The target is the tetracyclin repressor-like C-terminal domain-containing protein from Mycobacterium paraense.

Target sequence: MARLNAQLDVGLTRNLARRITADRARIRADMVTALLLGIGVQRVLLQKKPLAGARDDDIAEVFLEAFEAITKLPQGD

Starting minibinder: MEKEEDEEEEEKRKKMRAAFEKIFKSVRSIVEKAIERVRRRNKKGSEEDERLEKLLELLKELMDKVFDRILSP

Co-folded model of the target and the binder:
Amino acid sequence: MARLNAQLDVGLTRNLARRITADRARIRADMVTALLLGIGVQRVLLQKKPLAGARDDDIAEVFLEAFEAITKLPQGD
Amino acid sequence: MEKEEDEEEEEKRKKMRAAFEKIFKSVRSIVEKAIERVRRRNKKGSEEDERLEKLLELLKELMDKVFDRILSP
Repeated sequence: MARLNAQLDVGLTRNLARRITADRARIRADMVTALLLGIGVQRVLLQKKPLAGARDDDIAEVFLEAFEAITKLPQGD
Repeated sequence: MEKEEDEEEEEKRKKMRAAFEKIFKSVRSIVEKAIERVRRRNKKGSEEDERLEKLLELLKELMDKVFDRILSP
């Protein structure tokens, strides 16, 4: 577990954060990582509905909405 | 004495590796489909959609690298 967390942090979160130009880039990247991990765990290990039974395409639509919100550049009102 | 524990630990490692592989494949498929959705949406050239596409492609690349490091022989 610690090895996986370290590799996700070094290999994924930090590198993604460098391309997020919004404030709190590291937290935003970590939330993306956590969201993907949570989706995978619920679908595969826990087999919890609705994620486990949903189509990949349907999940991708909602994931994209979340990803856009998490990584979106700050805008004024 | 020790061989039974080593064999049990190796079996647990194999099960964990298989579970992680399934998780990775599922998540990778989701990211790929998200990229396809952004590409369809970005036919008219939005800077924000272009940024999203590039971020998602980077995410996929980074996931592949982490997966290879974890599951590499």

Every structure and binding outcome here is a prediction, with no laboratory measurement behind it.

The first variant was A34E+L58F. The binder's A34 had grazed target A60, F63 and L64, and its L58 had rested against target L16 and R19. With these substitutions applied, predicted binding fell sharply, and the starting design was kept. No reliable complex emerged. A charged glutamate may have fitted poorly in a tight, nonpolar spot, though the bulkier phenylalanine could also have contributed.

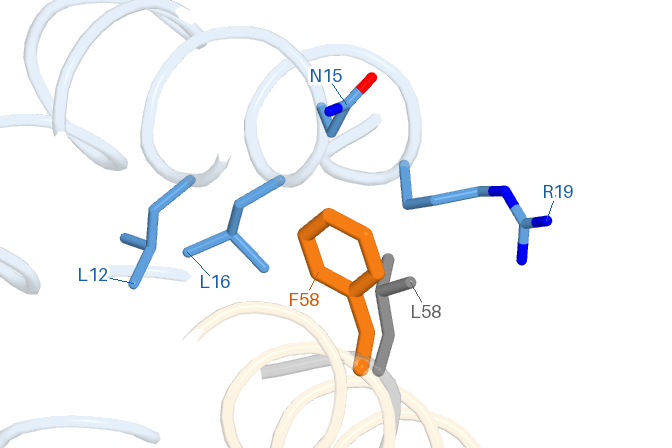
L58F laid onto the earlier pose near target L12, N15, L16 and R19, with the old side chain gray, the new one orange and the target blue. The close-ups each come from a single predicted structure, whose polar contacts are dashed; the text counts only contacts that most of the models share.

In R51Q+L56Y, the original R51 had hydrogen-bonded to the backbone of target T71 and touched L73, while L56 had leaned on target F67. As a result of the pair, computed affinity dropped steeply, and it was discarded. The binder had no dependable placement. Tyrosine's larger, polar-tipped ring may have crowded F67, but its effect could not be separated from the loss of arginine.

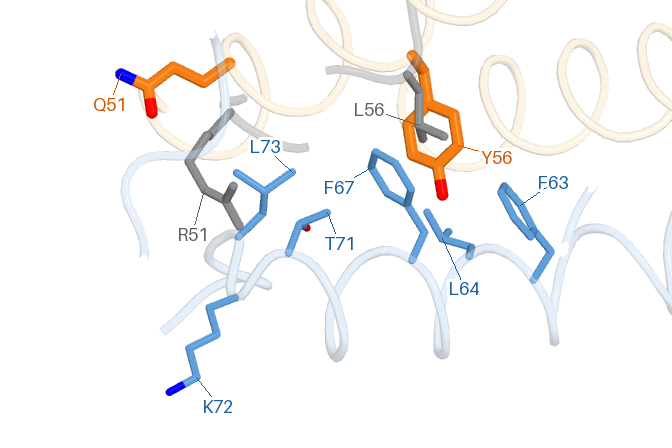
L56Y and R51Q near target F63, L64, F67, T71 and L73.

S29A+R51K changed the same arginine along with a serine that had hydrogen-bonded to target D56. The modelled interface was plausibly as stable as before, so the starting design stayed. A29 only brushed D56, and K51 only brushed target L73 and P74. Both hydrogen bonds were gone, suggesting that neither was essential.

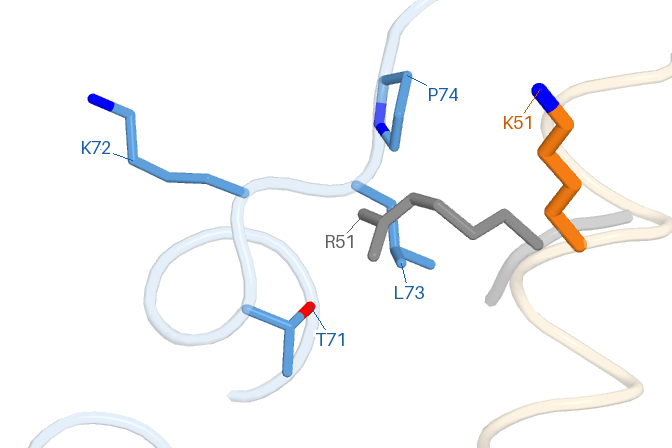
R51K beside target T71, K72, L73 and P74.

Next came L62D+I70V. The binder's L62 had lain against target L12, N15 and L16, and I70 against target L4. This variant was expected to bind as well as the best design so far, and was not adopted. D62 hydrogen-bonded to N15, while V70 met target Q7. The polar bond may have offset the lost hydrophobic contact.

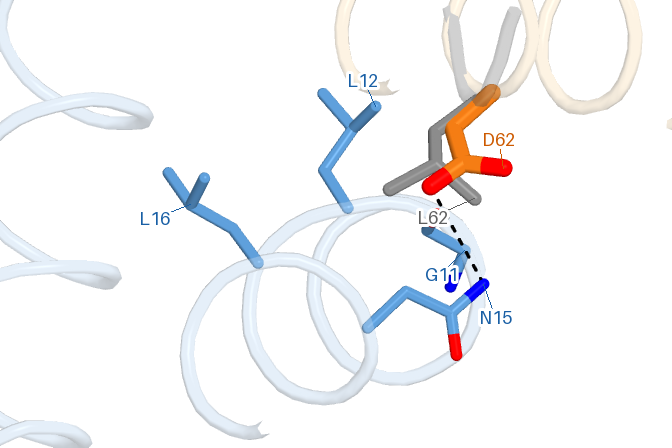
L62D with target G11, L12, N15 and L16.

I23A+R51F replaced an isoleucine nestled against target G40, V41, V44 and L45, plus the arginine bonded to target T71. According to the prediction, it bound much like the starting design, which was retained. A23 still reached G40 and V44, and F51 skimmed target R19 and T21. Binder K33 gained a salt bridge to target D57 as R37 lost its own. A small nonpolar residue apparently sufficed at 23.

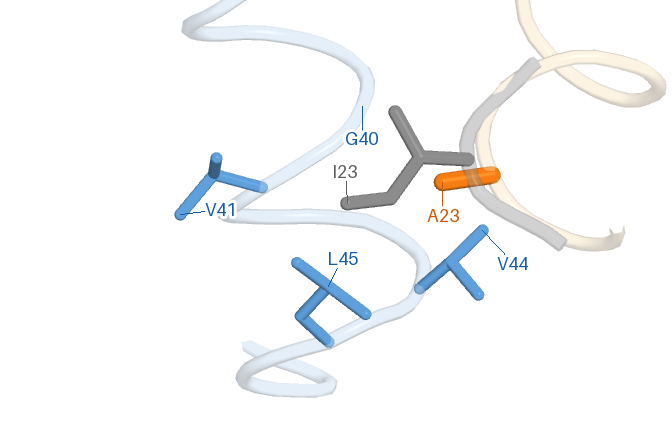
I23A facing target G40, V41, V44 and L45.

In E48D+L52F, E48 had sat near the like-charged target E68, and L52 had touched target F67 and E68. With both in place, the binder appeared in the model to match the starting design, and neither was kept. D48 made no lasting contact, while F52 held the leucine's partners and added target K72. There seemed to be room for a ring, but no clear reward.

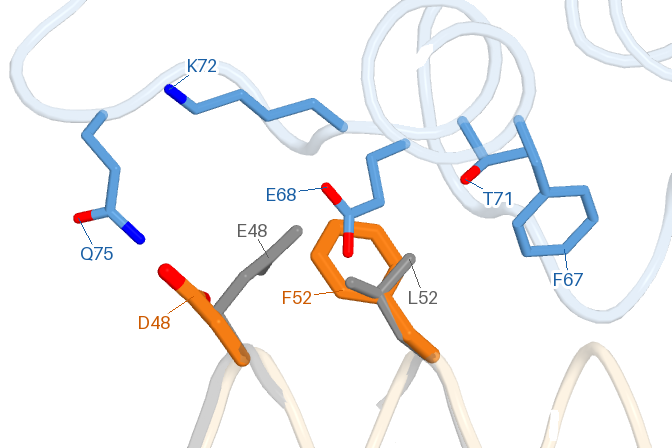
L52F and E48D near target F67, E68, T71, K72 and Q75.

A19Y+I30M altered an alanine just within reach of target V44 and L45 and an isoleucine seated on target I59, A60 and F63. When these were applied, predicted binding went down, and the variant was dropped. Y19 touched L45, which binder I23 no longer did, and M30 kept the isoleucine's partners. Binder V31 also lost target L36, and R37 its salt bridge to target D57. The ring may have displaced the helix, or flexible methionine may have fitted less snugly.

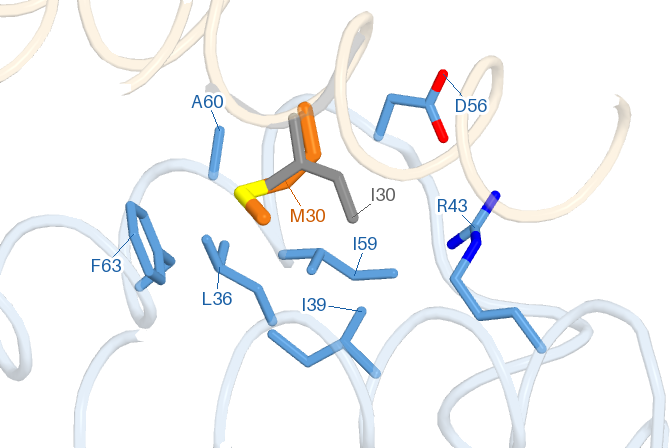
I30M among target L36, I39, R43, I59, A60 and F63.

R51G+L58N removed the arginine reaching target T71 and L73 and the leucine against target L16 and R19. Computed affinity held as a result, leaving the starting design in place. G51 and N58 hardly met the target, but binder L55 and L59 picked up L16, perhaps compensating. Since position 51 tolerated even glycine, L56Y became the likelier cause of the earlier collapse.

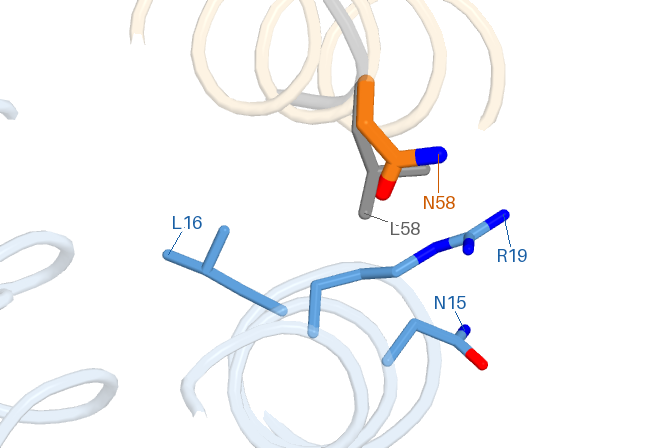
L58N beside target N15, L16 and R19.

V27L+A34Y enlarged binder V27, which had touched target L36, and A34, which lay close to target A60, F63 and L64. The modelled interface was plausibly far less stable, and the pair was rejected. No trustworthy pose was found. Both larger residues tried at 34 had now accompanied a collapse, hinting at too little room, although neither was tested alone.

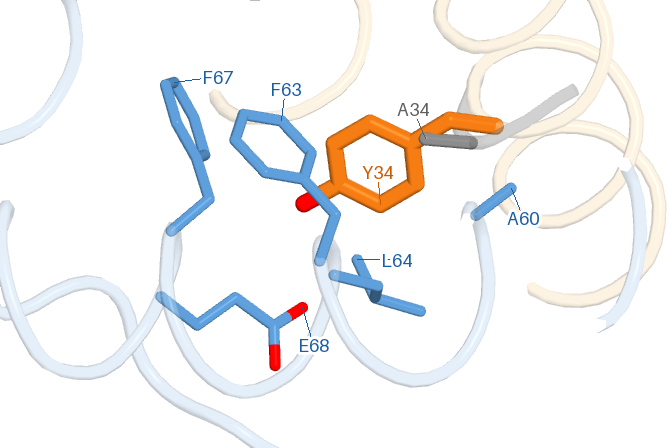
A34Y near target A60, F63, L64, F67 and E68.

M1S+P73S changed the binder's two ends, neither of which had made lasting contact with the target. This variant was expected to bind more tightly than the starting design, and it became the best design so far. S1 stayed clear, while S73 hydrogen-bonded to target R3. Binder L52 gained target L73, and L55 gained L16 and T71. Serine's hydroxyl and freer backbone may have helped the tail settle, though M1S could have played a part.

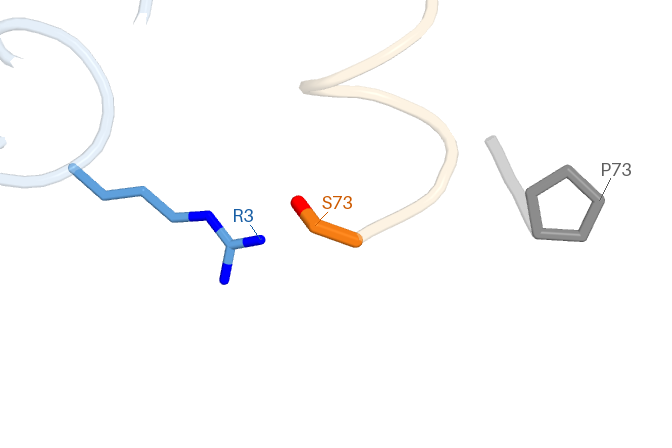
P73S by target R3, with the old binder laid onto the new pose.

K33R+E48D was built on that new design, in which K33 lay against target D56 and D57 and E48 grazed target P74, Q75 and G76. According to the prediction, it bound about the same, and it was not carried forward. R33 formed salt bridges with both aspartates, and D48 hydrogen-bonded to the G76 backbone. Such bonds may have gained little because water competes for them.

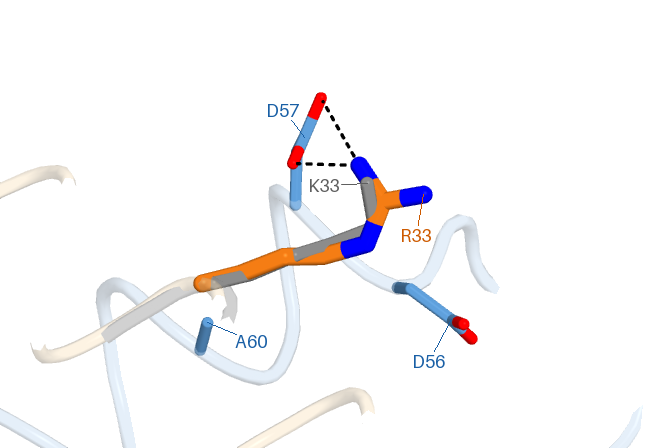
K33R with target D56, D57 and A60.

In K60L+V66L, K60 had stood clear of the target and V66 had touched target Q7 and G11. With the two leucines in place, the binder appeared computationally to equal the best design so far, which remained. L60 found no partner, and L66 contacted target Q7 and L8. Binder L52 and L55 lost target L73, so contacts seemed to have been traded rather than added.

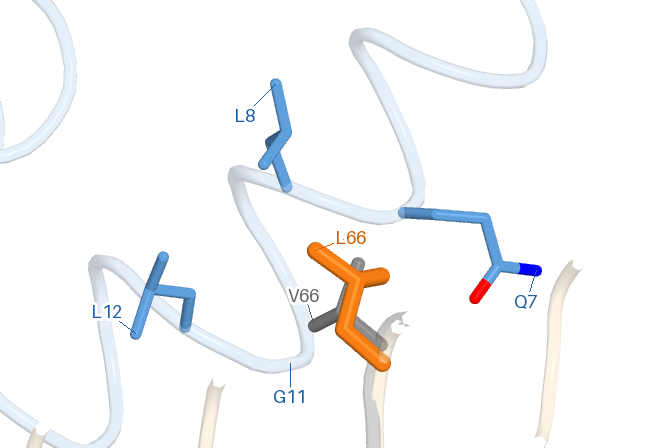
V66L near target Q7, L8, G11 and L12.

S26E+R51I replaced a serine hydrogen-bonded to target R43 and an arginine now resting on target P74. Once these were applied, predicted binding plunged, and both were discarded. The model could not place the binder reliably. Given the tolerance of position 51, S26E was the stronger suspect. Glutamate might have suited R43 in charge yet been too long for the space.

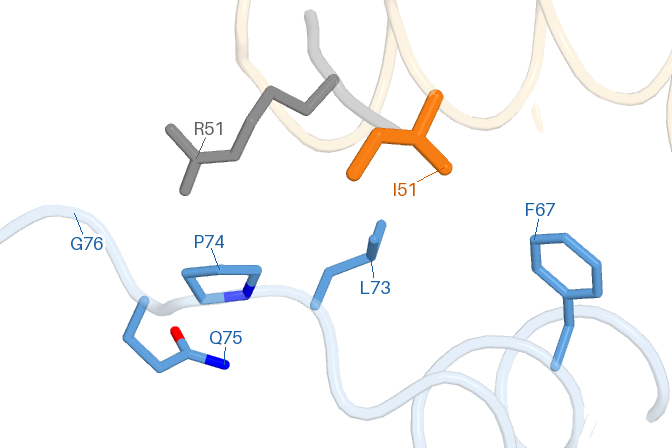
R51I laid onto the earlier pose near target F67, L73, P74, Q75 and G76.

In F20H+R41K, F20 had touched target L4 and R41 had formed a salt bridge with target E68. As a result of the substitutions, computed affinity decreased, and they were dropped. H20 scarcely reached L4, and K41 had no persistent partner. Histidine is less hydrophobic than phenylalanine, and lysine lacks arginine's broad hydrogen-bonding head, so either could have been responsible.

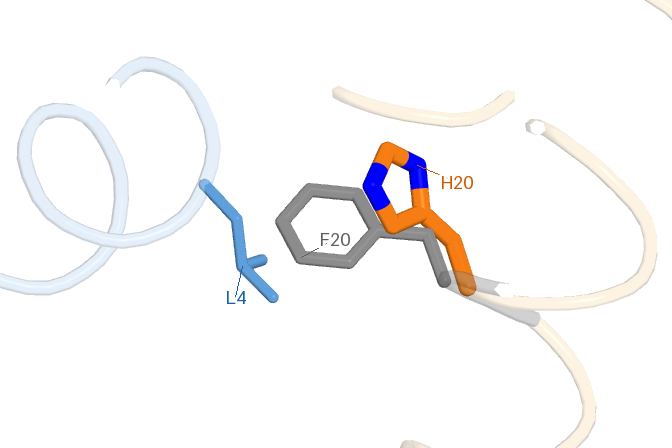
F20H beside target L4.

E48D+L62D revisited the glutamate near target P74, Q75 and G76 and the leucine against target L12, N15 and L16. The predicted interface was plausibly just as stable, and the best design so far stood. D48 touched Q75, and D62 again hydrogen-bonded to N15, supporting the idea that position 62 could take a polar residue.

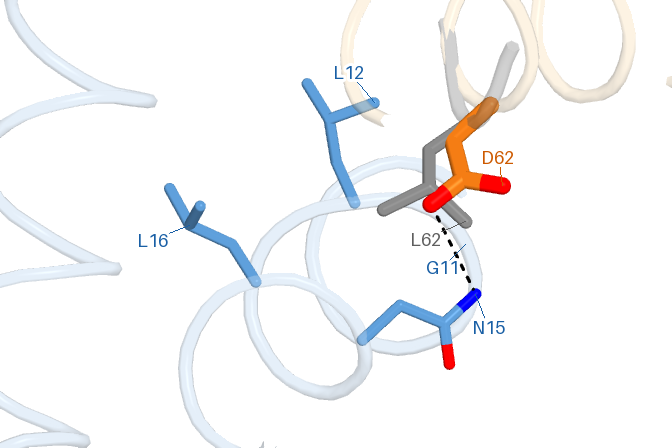
L62D alongside target G11, L12, N15 and L16.

E48Y+R69L changed that same glutamate, loosely touching the target's tail, and an arginine lying against target Q7. The variant was expected to bind more tightly than the best design so far, and it took its place. Y48 hydrogen-bonded to target E68 and lay against L73 and Q75, while L69 met target L8. Binder D49 also no longer sat near the like-charged E68. Both substitutions swapped a charge for hydrophobic surface beside a target leucine, so either or both may have helped.

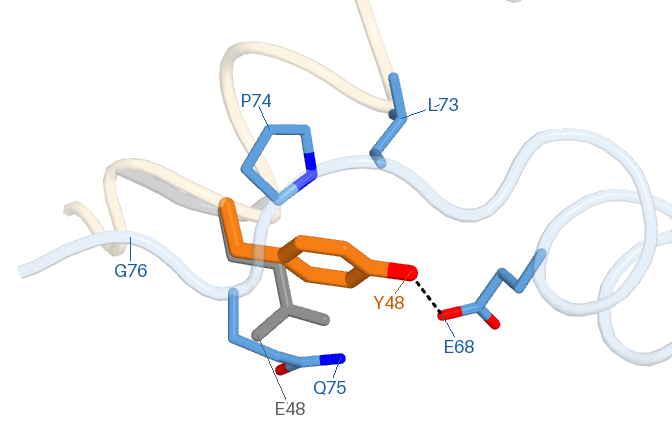
E48Y with target E68, L73, P74, Q75 and G76.

The overall best design carried M1S+E48Y+R69L+P73S and was predicted to bind far better than the start, with a confidently modelled interface.

Final sequence: SEKEEDEEEEEKRKKMRAAFEKIFKSVRSIVEKAIERVRRRNKKGSEYDERLEKLLELLKELMDKVFDLILSS

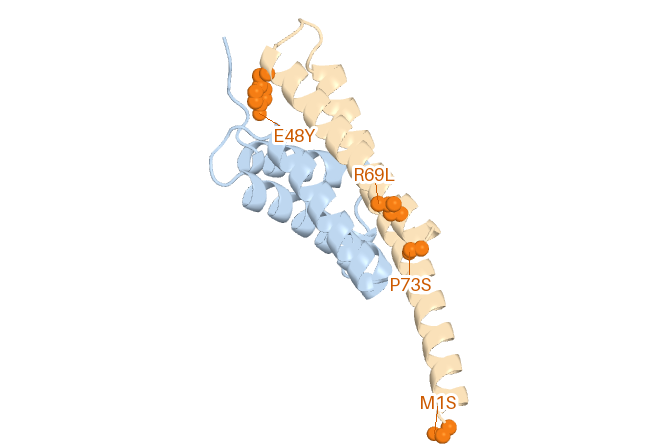
The final complex, with the target pale blue, the binder pale orange and the changed side chains as orange spheres.

The predictions favored a closely fitted hydrophobic face across both binder helices. On the first, I23, V27, I30, V31 and V38 covered the target surface around L36, V44, I59, F63 and L64. On the second, L52, L55, L56 and L59 covered target L16, V32, L36 and F67. Around them, binder S26 bonded to target R43, and arginines at 37 and 41 paired with the acidic D57, E61 and E68.

The predicted gains came at the edges, with tyrosine at binder position 48 alongside leucine at 69, and serines at both ends. Positions 23, 29, 51, 52, 58 and 62 each accepted some change, while extra salt bridges at 33 brought no clear benefit. Because substitutions came in pairs, the cautions are inferences: the models favored keeping 26 and 34 small and 56 a leucine, avoiding extra bulk at 19 and 27, and leaving F20, I30 and R41 alone.